# An antibody Fv against a Desulfatibacillum anti-sigma factor antagonist

The binder covers a largely hydrophobic surface of this Desulfatibacillum anti-sigma factor antagonist, formed by helices and their adjoining loops. The structures and outcomes described here all come from computation, and none is measured.

Target: MRIHSKQEQDVMILTPMEKNIDASIQDEFKAALVEAIDEGHKKIVLDLSHVKFLDSSGLGVMVSMVKKLSGSGALAFCGIQEQVGQVFSLTRLDRVFNIYPNKNVALDALVSKGPATEGAV

Starting Fv: VH: EVQLVQSGAEVKEPGSSVKVSCKASGGTFNDLFISWVRQAPGQGLEWMGVITPGFGTANYAQKFQGRVTITADESTTTVYMELSSLRSDDTALYYCARLDLVGVDPDGIDIIFDPWGQGTLVTVSS VL: AIRMTQSPSSLSASVGDRVTITCRASQSIYYALNWYQQKPGKAPKVLIYGASSLQSGVPSRFSGSGSGTDFTLTISRLQPEDFATYYCQQFFSPELSFGGGTKVEIK

Modelled complex:
Amino acid sequence: MRIHSKQEQDVMILTPMEKNIDASIQDEFKAALVEAIDEGHKKIVLDLSHVKFLDSSGLGVMVSMVKKLSGSGALAFCGIQEQVGQVFSLTRLDRVFNIYPNKNVALDALVSKGPATEGAV
Amino acid sequence: EVQLVQSGAEVKEPGSSVKVSCKASGGTFNDLFISWVRQAPGQGLEWMGVITPGFGTANYAQKFQGRVTITADESTTTVYMELSSLRSDDTALYYCARLDLVGVDPDGIDIIFDPWGQGTLVTVSS
Amino acid sequence: AIRMTQSPSSLSASVGDRVTITCRASQSIYYALNWYQQKPGKAPKVLIYGASSLQSGVPSRFSGSGSGTDFTLTISRLQPEDFATYYCQQFFSPELSFGGGTKVEIK
Repeated sequence: MRIHSKQEQDVMILTPMEKNIDASIQDEFKAALVEAIDEGHKKIVLDLSHVKFLDSSGLGVMVSMVKKLSGSGALAFCGIQEQVGQVFSLTRLDRVFNIYPNKNVALDALVSKGPATEGAV
Repeated sequence: EVQLVQSGAEVKEPGSSVKVSCKASGGTFNDLFISWVRQAPGQGLEWMGVITPGFGTANYAQKFQGRVTITADESTTTVYMELSSLRSDDTALYYCARLDLVGVDPDGIDIIFDPWGQGTLVTVSS
Repeated sequence: AIRMTQSPSSLSASVGDRVTITCRASQSIYYALNWYQQKPGKAPKVLIYGASSLQSGVPSRFSGSGSGTDFTLTISRLQPEDFATYYCQQFFSPELSFGGGTKVEIK
């Protein structure tokens, strides 16, 4: 599975380049998200602008990763196409996920003013 | 290999509430989407709503909005459907079913109910 | 809500017959339609999804066709185990809905 990654300040932007996120590529999709978290990225933008289709496996990965980051970071979504948006509406994930129109808006929403300084000790 | 097992039959008085359970196994509970569908005797199927157990958020059919509550308990991997202010026309077989996304066709995201629980008969006495 | 109208409401057919069941949506739902089979005392079972895709393990005598507002389920050679009620179900809208059902009886 091809995923483009780009770090902007303290935010990692992950862009899956595949039209389909399904069971055939679910393991690679999950591995890419887990790898970003394991490398210490706490603020992640998942840019779904190329994604037209997903199955329950792909959606489950998104749910799991949001929960994994909820206490220590943030996962934001952008570029949601119509059919994916309908699934998010049915499941009410549109009320839970941080969804933005595009990666620039998502980036602006996640970029901190600055990290808390360790020197305050 | 997700399996759904429901609680047993219930007999209820008009005006009371019923709470039906649906225990899920064979998958990761927080990755499931569980729907409720009922069927009155000799009648068709009615969709009632769906829950996302990972966040405890639910979407309800307009007909049941205000009377139905769907909840999830991660520790027991169990979803509950509660229907209040029962009437005799609420006598039905209540099913839970997994809402599954089948993305094999590039033209769409297909949404099916598979698998289903065995059903729970709720009888509201007159 | 999208209303789904099935016809006929019931039919009688002989083993070996070709059976056709129709489902009409009150608005275009494109291909967002499933077919389910329900035998007496059993939960429904999905046969066809996305108007025409056959679910794994479903016999090839079942087929689905149509798009937009008009959909058809066909059983090419009715078998004794096909006595059931058949339901269409749309998933175009977040308010999911079923057709009224078609009962298939042996005669």

Numbering is sequential along each chain. Binder residues are marked VH or VL, and unmarked residues belong to the target. Each variant is compared with the template, the best design up to that point.

## CDR-H3 and CDR-H2 at the edges of the site

The first mutation is VH Gly103→Ile, where the glycine only grazes Asp55. The mutant is predicted to bind more tightly than the starting design and becomes the template. The isoleucine packs against Asn20, Phe53, Leu54 and Asp55, probably burying loop surface that glycine leaves uncovered.

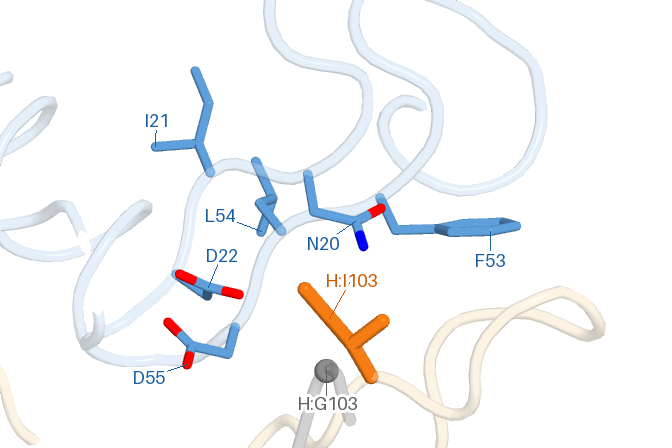
VH Gly103→Ile beside Asn20, Phe53, Leu54 and Asp55, with the old side chain gray, the new one orange and target residues blue. In every panel, a dashed line is a polar contact in that particular model; some don't hold up in repeat predictions, and the text doesn't count them.

VH Gly54→Ala changes a CDR-H2 residue whose backbone hydrogen-bonds to Lys67. In the calculation it appears to boost binding, and it is carried forward. The bond persists, and VH Phe33 recovers a contact with Leu93 seen in the starting design. The methyl group makes no clear contact itself, so it may act by steadying the loop.

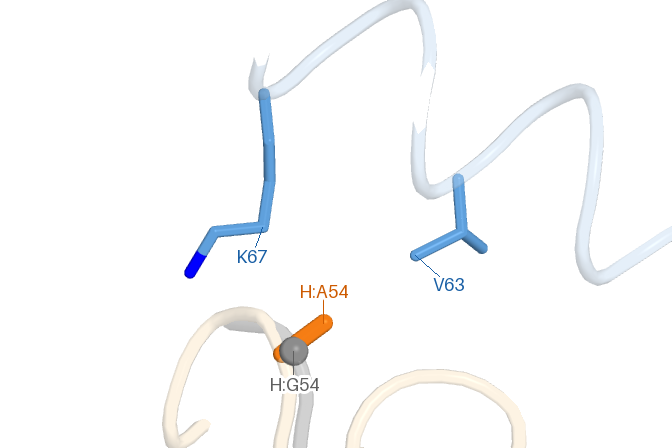
VH Gly54→Ala near Val63 and Lys67.

VH Ala54→Asp puts a negative charge on that same residue, whose backbone bonds to Lys67. Predicted binding is far lower, and alanine stays. The variant cannot be placed on the target with confidence, so any explanation is tentative: a carboxylate may be hard to accommodate near Val63, even with a lysine close by.

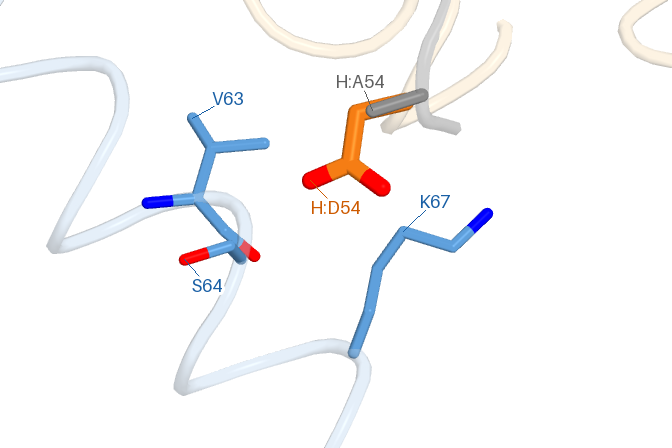
VH Ala54→Asp, laid onto the template's pose, with Val63, Ser64 and Lys67.

## CDR-H1 and other contacts across the helices

VH Phe33→Leu replaces a ring that lies against Leu59, Thr91 and Leu93. With this mutation, binding is expected to be impaired, and the template stands. Leucine keeps Leu59 and Thr91 but misses Leu93, while VH Leu99 loses Leu90. The smaller side chain seems to underfill the space.

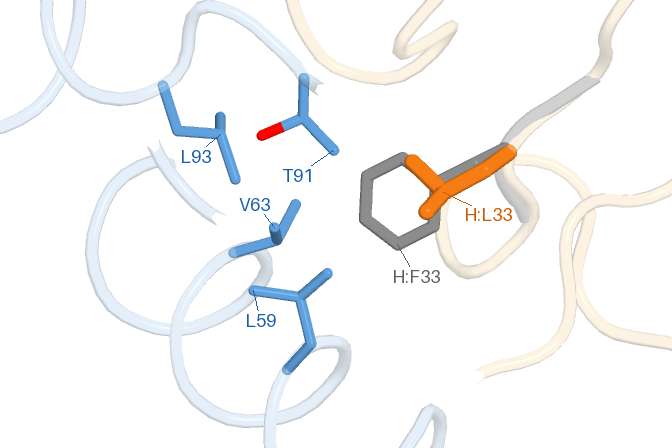
VH Phe33→Leu among Leu59, Val63, Thr91 and Leu93.

VH Phe33→His + VH Ile109→Tyr alters that ring along with a CDR-H3 isoleucine, which packs on Phe53, Leu54, Gln83, Val84 and Val87 and bonds to Gln83 through its backbone. The mutant is predicted to bind far more weakly and is dropped.

Histidine misses Leu93. Tyrosine hydrogen-bonds to Gln86 but retains only the packing on Phe53 and Gln83, and VH Asp107 trades its backbone bond to Gln83 for a salt bridge with Lys19. The new polar contacts apparently cannot offset the lost hydrophobic packing, though the blame cannot be divided here.

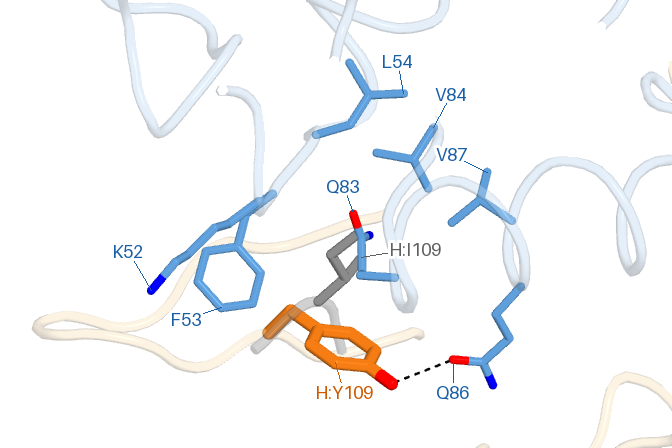
VH Ile109→Tyr with Phe53, Leu54, Gln83, Val84, Gln86 and Val87.

In VH Thr57→Val + VH Pro106→Thr, the original threonine rests on Val96 and the proline brushes Lys19 and Phe53. Computationally, the pair appears to strengthen binding, and both mutations enter the template. VH Val57 touches Arg92 as well as Val96, while VH Thr106 has no lasting target contact. Exchanging a hydroxyl for a methyl may suit the surface by Val96, but removing proline could also help the loop settle.

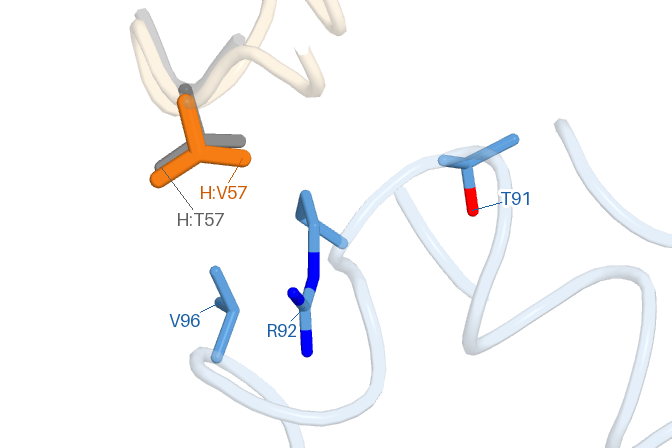
VH Thr57→Val near Thr91, Arg92 and Val96.

VH Asn30→Gly + VL Leu96→Met changes an asparagine that skims Val63 and Lys67 and a leucine that packs on Leu90. Predicted binding holds steady, so the template is unchanged. Glycine still skims Val63, and methionine takes over the Leu90 contact. VH Glu74 gains a salt bridge to Lys67, while VH Leu101 loses Leu59 and VH Ile111 loses Leu90. These shifts may roughly cancel.

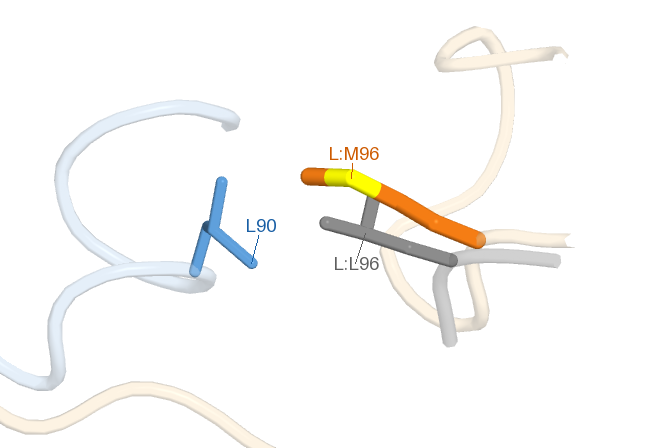
VL Leu96→Met against Leu90.

## The center of the site

VH Leu101→Gly + VH Ile111→Leu alters two CDR-H3 residues. VH Leu101 packs on Asp55, Ser56, Leu59 and Val87 and hydrogen-bonds to Ser56 through its backbone, and VH Ile111 lies on Leu90. The expected result is severe impairment, and neither mutation is kept.

Both replacements make only glancing contact, and the Ser56 bonds disappear. VH Ile109 loses packing on Gln83 and Val84, and VH Ile103 shifts from Asn20 to Asp22. Removing a central side chain plausibly unsettles the loop, although the second mutation may contribute.

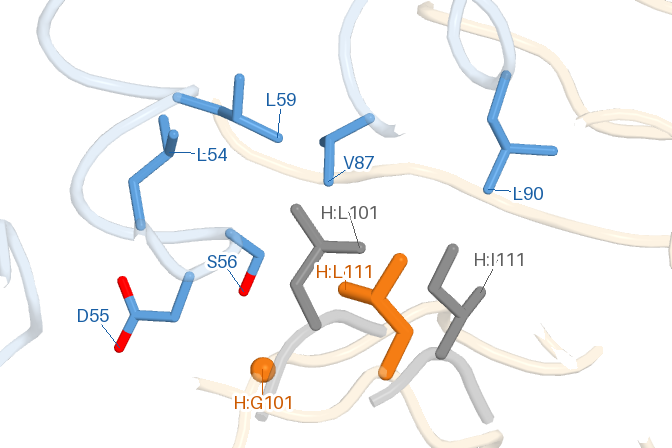
VH Leu101→Gly + VH Ile111→Leu with Asp55, Ser56, Leu59, Val87 and Leu90.

VH Asn30→Glu + VH Leu101→Ile pairs the asparagine near Val63 and Lys67 with the leucine anchored at Ser56. This mutant should, by prediction, bind much less tightly than the template, and it is set aside.

Isoleucine keeps the Ser56 bonds and the packing on Leu59 and Val87, while VH Glu30 and VH Glu74 both form salt bridges to Lys67. VH Ile103 moves from Asn20 and Asp55 toward Val84 and gains a backbone bond to Leu54, and VH Asp107 loses its Gln83 bond. This mix does not readily explain so large a drop.

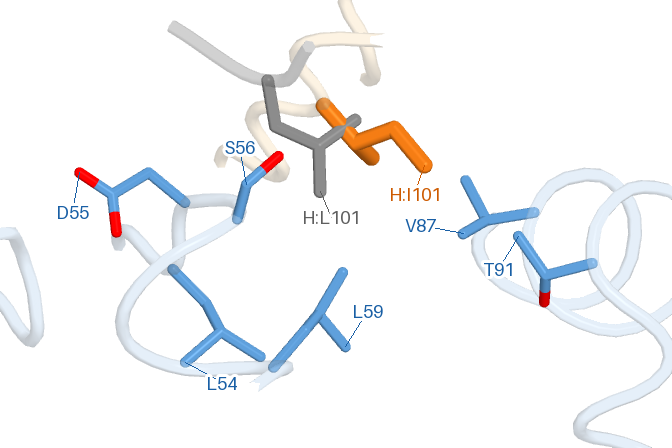
VH Leu101→Ile with Leu54, Asp55, Ser56, Leu59, Val87 and Thr91.

VH Phe33→Asn returns to the ring over Leu59, Thr91 and Leu93. In the model it appears to compromise binding badly, so phenylalanine remains. Asparagine hardly reaches Leu59 and Thr91, VH Ile109 loses Leu54, and VL Leu96 loses Leu90. Every replacement tried here misses Leu93, suggesting that the position needs both size and hydrophobicity.

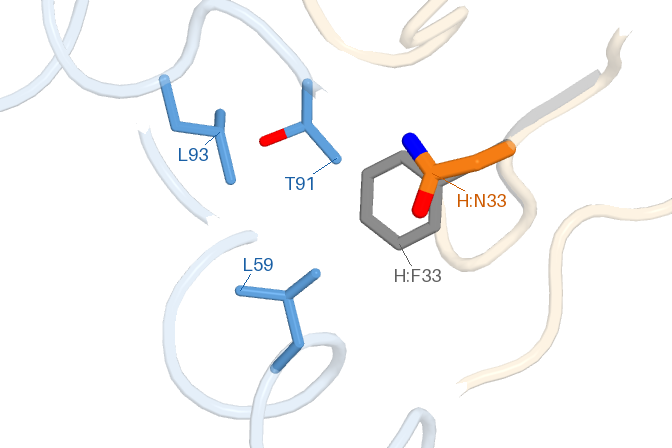
VH Phe33→Asn with Leu59, Thr91 and Leu93.

## CDR-H2 along the Arg92 loop and nearby helices

VH Asn59→Gln lengthens a side chain that hydrogen-bonds to the Leu90 backbone and packs on Arg92. Computed binding is about level, and the template keeps asparagine. Glutamine still touches Arg92 and bonds to the Ser89 backbone instead, so one bond seems to stand in for the other.

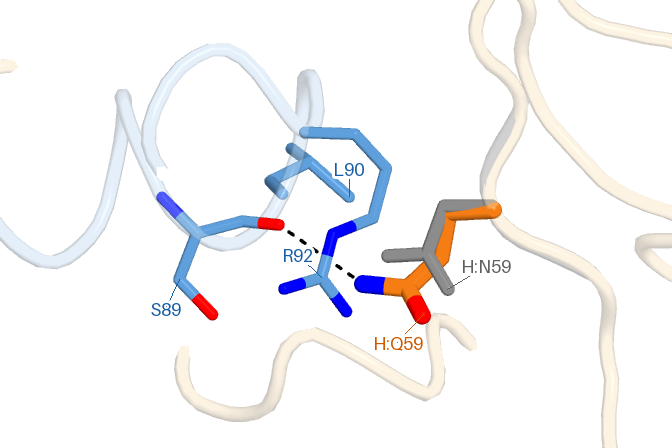
VH Asn59→Gln beside Ser89, Leu90 and Arg92.

VH Thr52→Val + VH Phe55→Met replaces a threonine bonded to the Thr91 backbone and a ring that contacts Val63, Val66, Lys67, Leu93, Val96 and Phe97. Essentially no change in binding is predicted, and the pair is not adopted.

Valine packs on Thr91 and Leu93, and methionine keeps all the ring's partners except Phe97. VH Asn30 now touches Ser64 and bonds to Lys67, as VH Ala54 loses its Lys67 bond, and VH Phe33 swaps Thr91 for Ser56. The new contacts probably compensate for those given up.

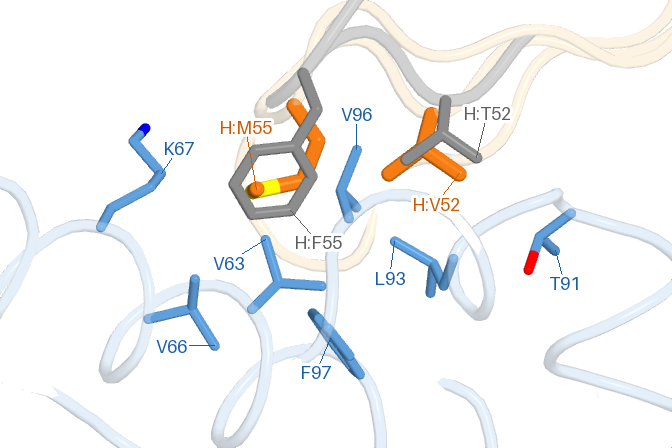
VH Thr52→Val + VH Phe55→Met with Val63, Val66, Lys67, Thr91, Leu93, Val96 and Phe97.

## The CDR3 loops between Ser56 and Gln83

VH Leu101→Ile + VL Phe92→Pro changes the leucine at Ser56 and a CDR-L3 ring that just grazes Gln86. The mutant is expected to bind about as well as the template, which stays in place.

Isoleucine holds the Ser56 bonds and packs on Leu54, Asp55, Ser56 and Val87, while proline remains peripheral. VL Phe91 gains Leu90 as VH Ile111 loses it, VH Ile109 loses Leu54, and VH Asp107 loses its Gln83 bond. Since isoleucine is tolerated here, the earlier drop may stem from VH Glu30 or from that particular combination.

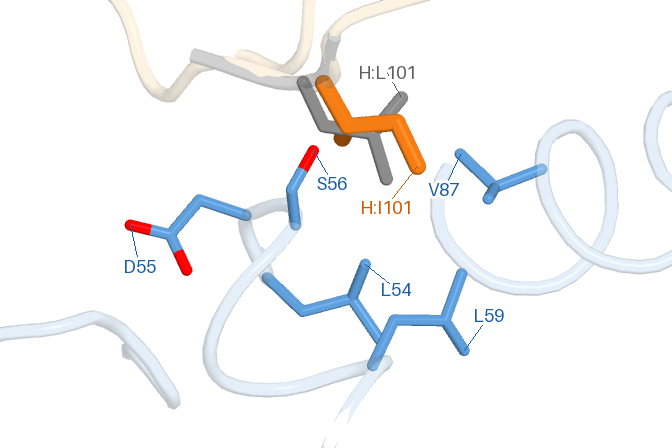
VH Leu101→Ile against Leu54, Asp55, Ser56, Leu59 and Val87.

VH Ile109→Tyr + VL Phe92→Ser combines the isoleucine spanning Phe53, Leu54, Gln83, Val84 and Val87 with the ring near Gln86. In the calculation the pair appears to weaken binding, and it is dropped.

Tyrosine again packs only on Phe53 and Gln83, and the backbone bonds from VH positions 107 and 109 to Gln83 are gone. Serine stays marginal, and VL Pro94 picks up Ser89. A poor fit of the bulky ring is the likelier cause, though tyrosine is not tested alone.

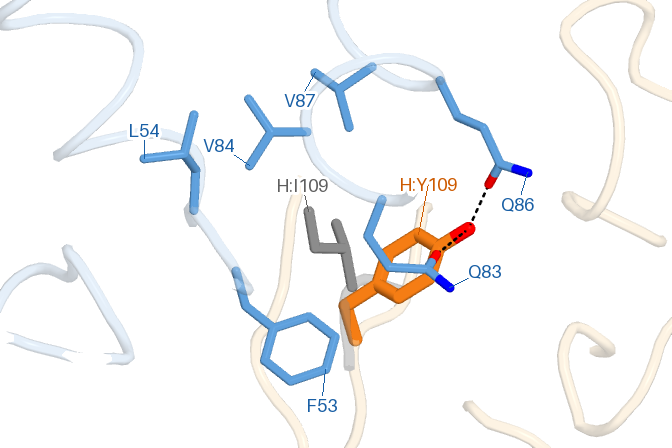
VH Ile109→Tyr among Phe53, Leu54, Gln83, Val84, Gln86 and Val87.

VH Ile109→Val trims one carbon from the same side chain, which reaches Leu54, Val84 and Val87. Predicted binding is lower, so isoleucine is retained. Valine keeps Phe53 and Gln83, including the backbone bond, but loses those three aliphatic residues, and VH Asp107 loses its Gln83 bond. Both smaller and larger side chains miss the same partners, which suggests that shape matters here.

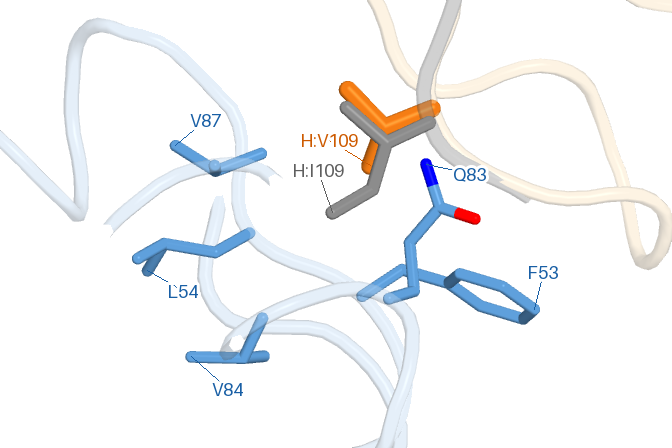
VH Ile109→Val with Phe53, Leu54, Gln83, Val84 and Val87.

VH Gly108→Pro replaces a glycine in faint contact with Phe53 and Gln83. The prediction is impaired binding, and glycine stays. Proline packs on Gln83, but the neighboring VH Asp107 loses its backbone bond to that residue. The rigid ring may restrict the turn that presents this bond.

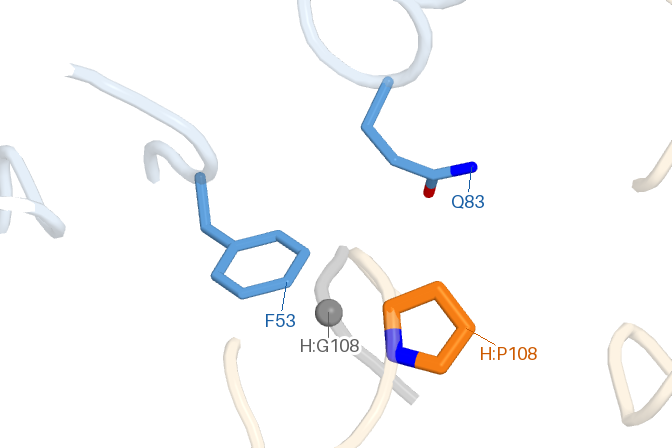
VH Gly108→Pro near Phe53 and Gln83.

VH Leu101→Asp puts a charge in place of the leucine that packs on Asp55, Ser56, Leu59 and Val87. The mutant is predicted to bind far less tightly and is not kept.

Aspartate only brushes Asp55 and Ser56, and the Ser56 bonds vanish. VH Ile103 loses Asn20, Leu54 and Asp55, although VL Pro94 gains Ser89. The carboxylate probably suits neither the hydrophobic surface nor the like-charged Asp55. As with glycine, the backbone bonds seem to depend on a well-seated side chain.

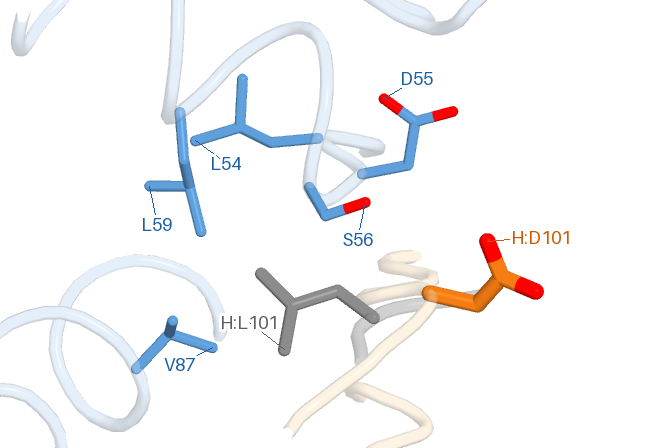
VH Leu101→Asp with Leu54, Asp55, Ser56, Leu59 and Val87.

## The assembled interface

The best design carries VH Gly54→Ala + VH Thr57→Val + VH Gly103→Ile + VH Pro106→Thr. Its interface is modelled with confidence, and it is predicted to bind far better than the starting Fv.

Final Fv: VH: EVQLVQSGAEVKEPGSSVKVSCKASGGTFNDLFISWVRQAPGQGLEWMGVITPAFGVANYAQKFQGRVTITADESTTTVYMELSSLRSDDTALYYCARLDLVIVDTDGIDIIFDPWGQGTLVTVSS VL: AIRMTQSPSSLSASVGDRVTITCRASQSIYYALNWYQQKPGKAPKVLIYGASSLQSGVPSRFSGSGSGTDFTLTISRLQPEDFATYYCQQFFSPELSFGGGTKVEIK

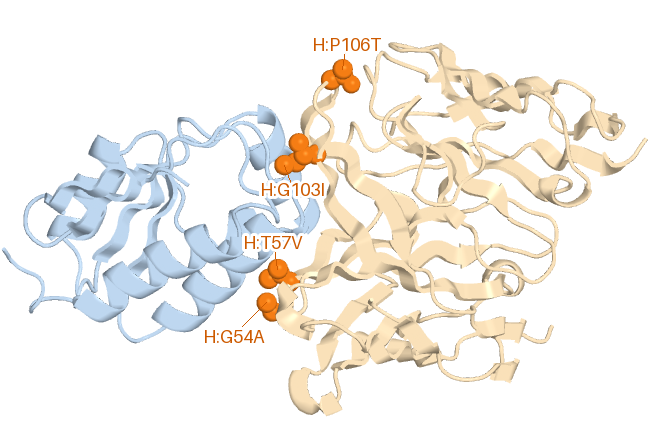
The whole final complex, with the target pale blue, the binder pale orange and side chains that differ from the start as orange spheres.

The predictions favor a well-fitted hydrophobic center: phenylalanine at VH 33 reaching Leu93, leucine or possibly isoleucine at VH 101 supporting the Ser56 backbone bonds, and isoleucine at VH 109 reaching Leu54, Val84 and Val87. A large nonpolar residue at VH 55 covers the patch around Val63 and Val96, while VH Trp47, Val50, Leu99 and Ile111 join VL Leu96 around Leu90.

At the edges, the predictions favor isoleucine at VH 103, alanine at VH 54 and, as a pair, valine at VH 57 with threonine at VH 106. Either asparagine or glutamine serves at VH 59. They disfavor aspartate at VH 54 or 101, smaller or polar residues at VH 33, valine or tyrosine at VH 109, and proline at VH 108. New salt bridges to Lys19 or Lys67 never accompany a predicted gain, so this target seems to ask first for close nonpolar packing with its backbone hydrogen bonds intact.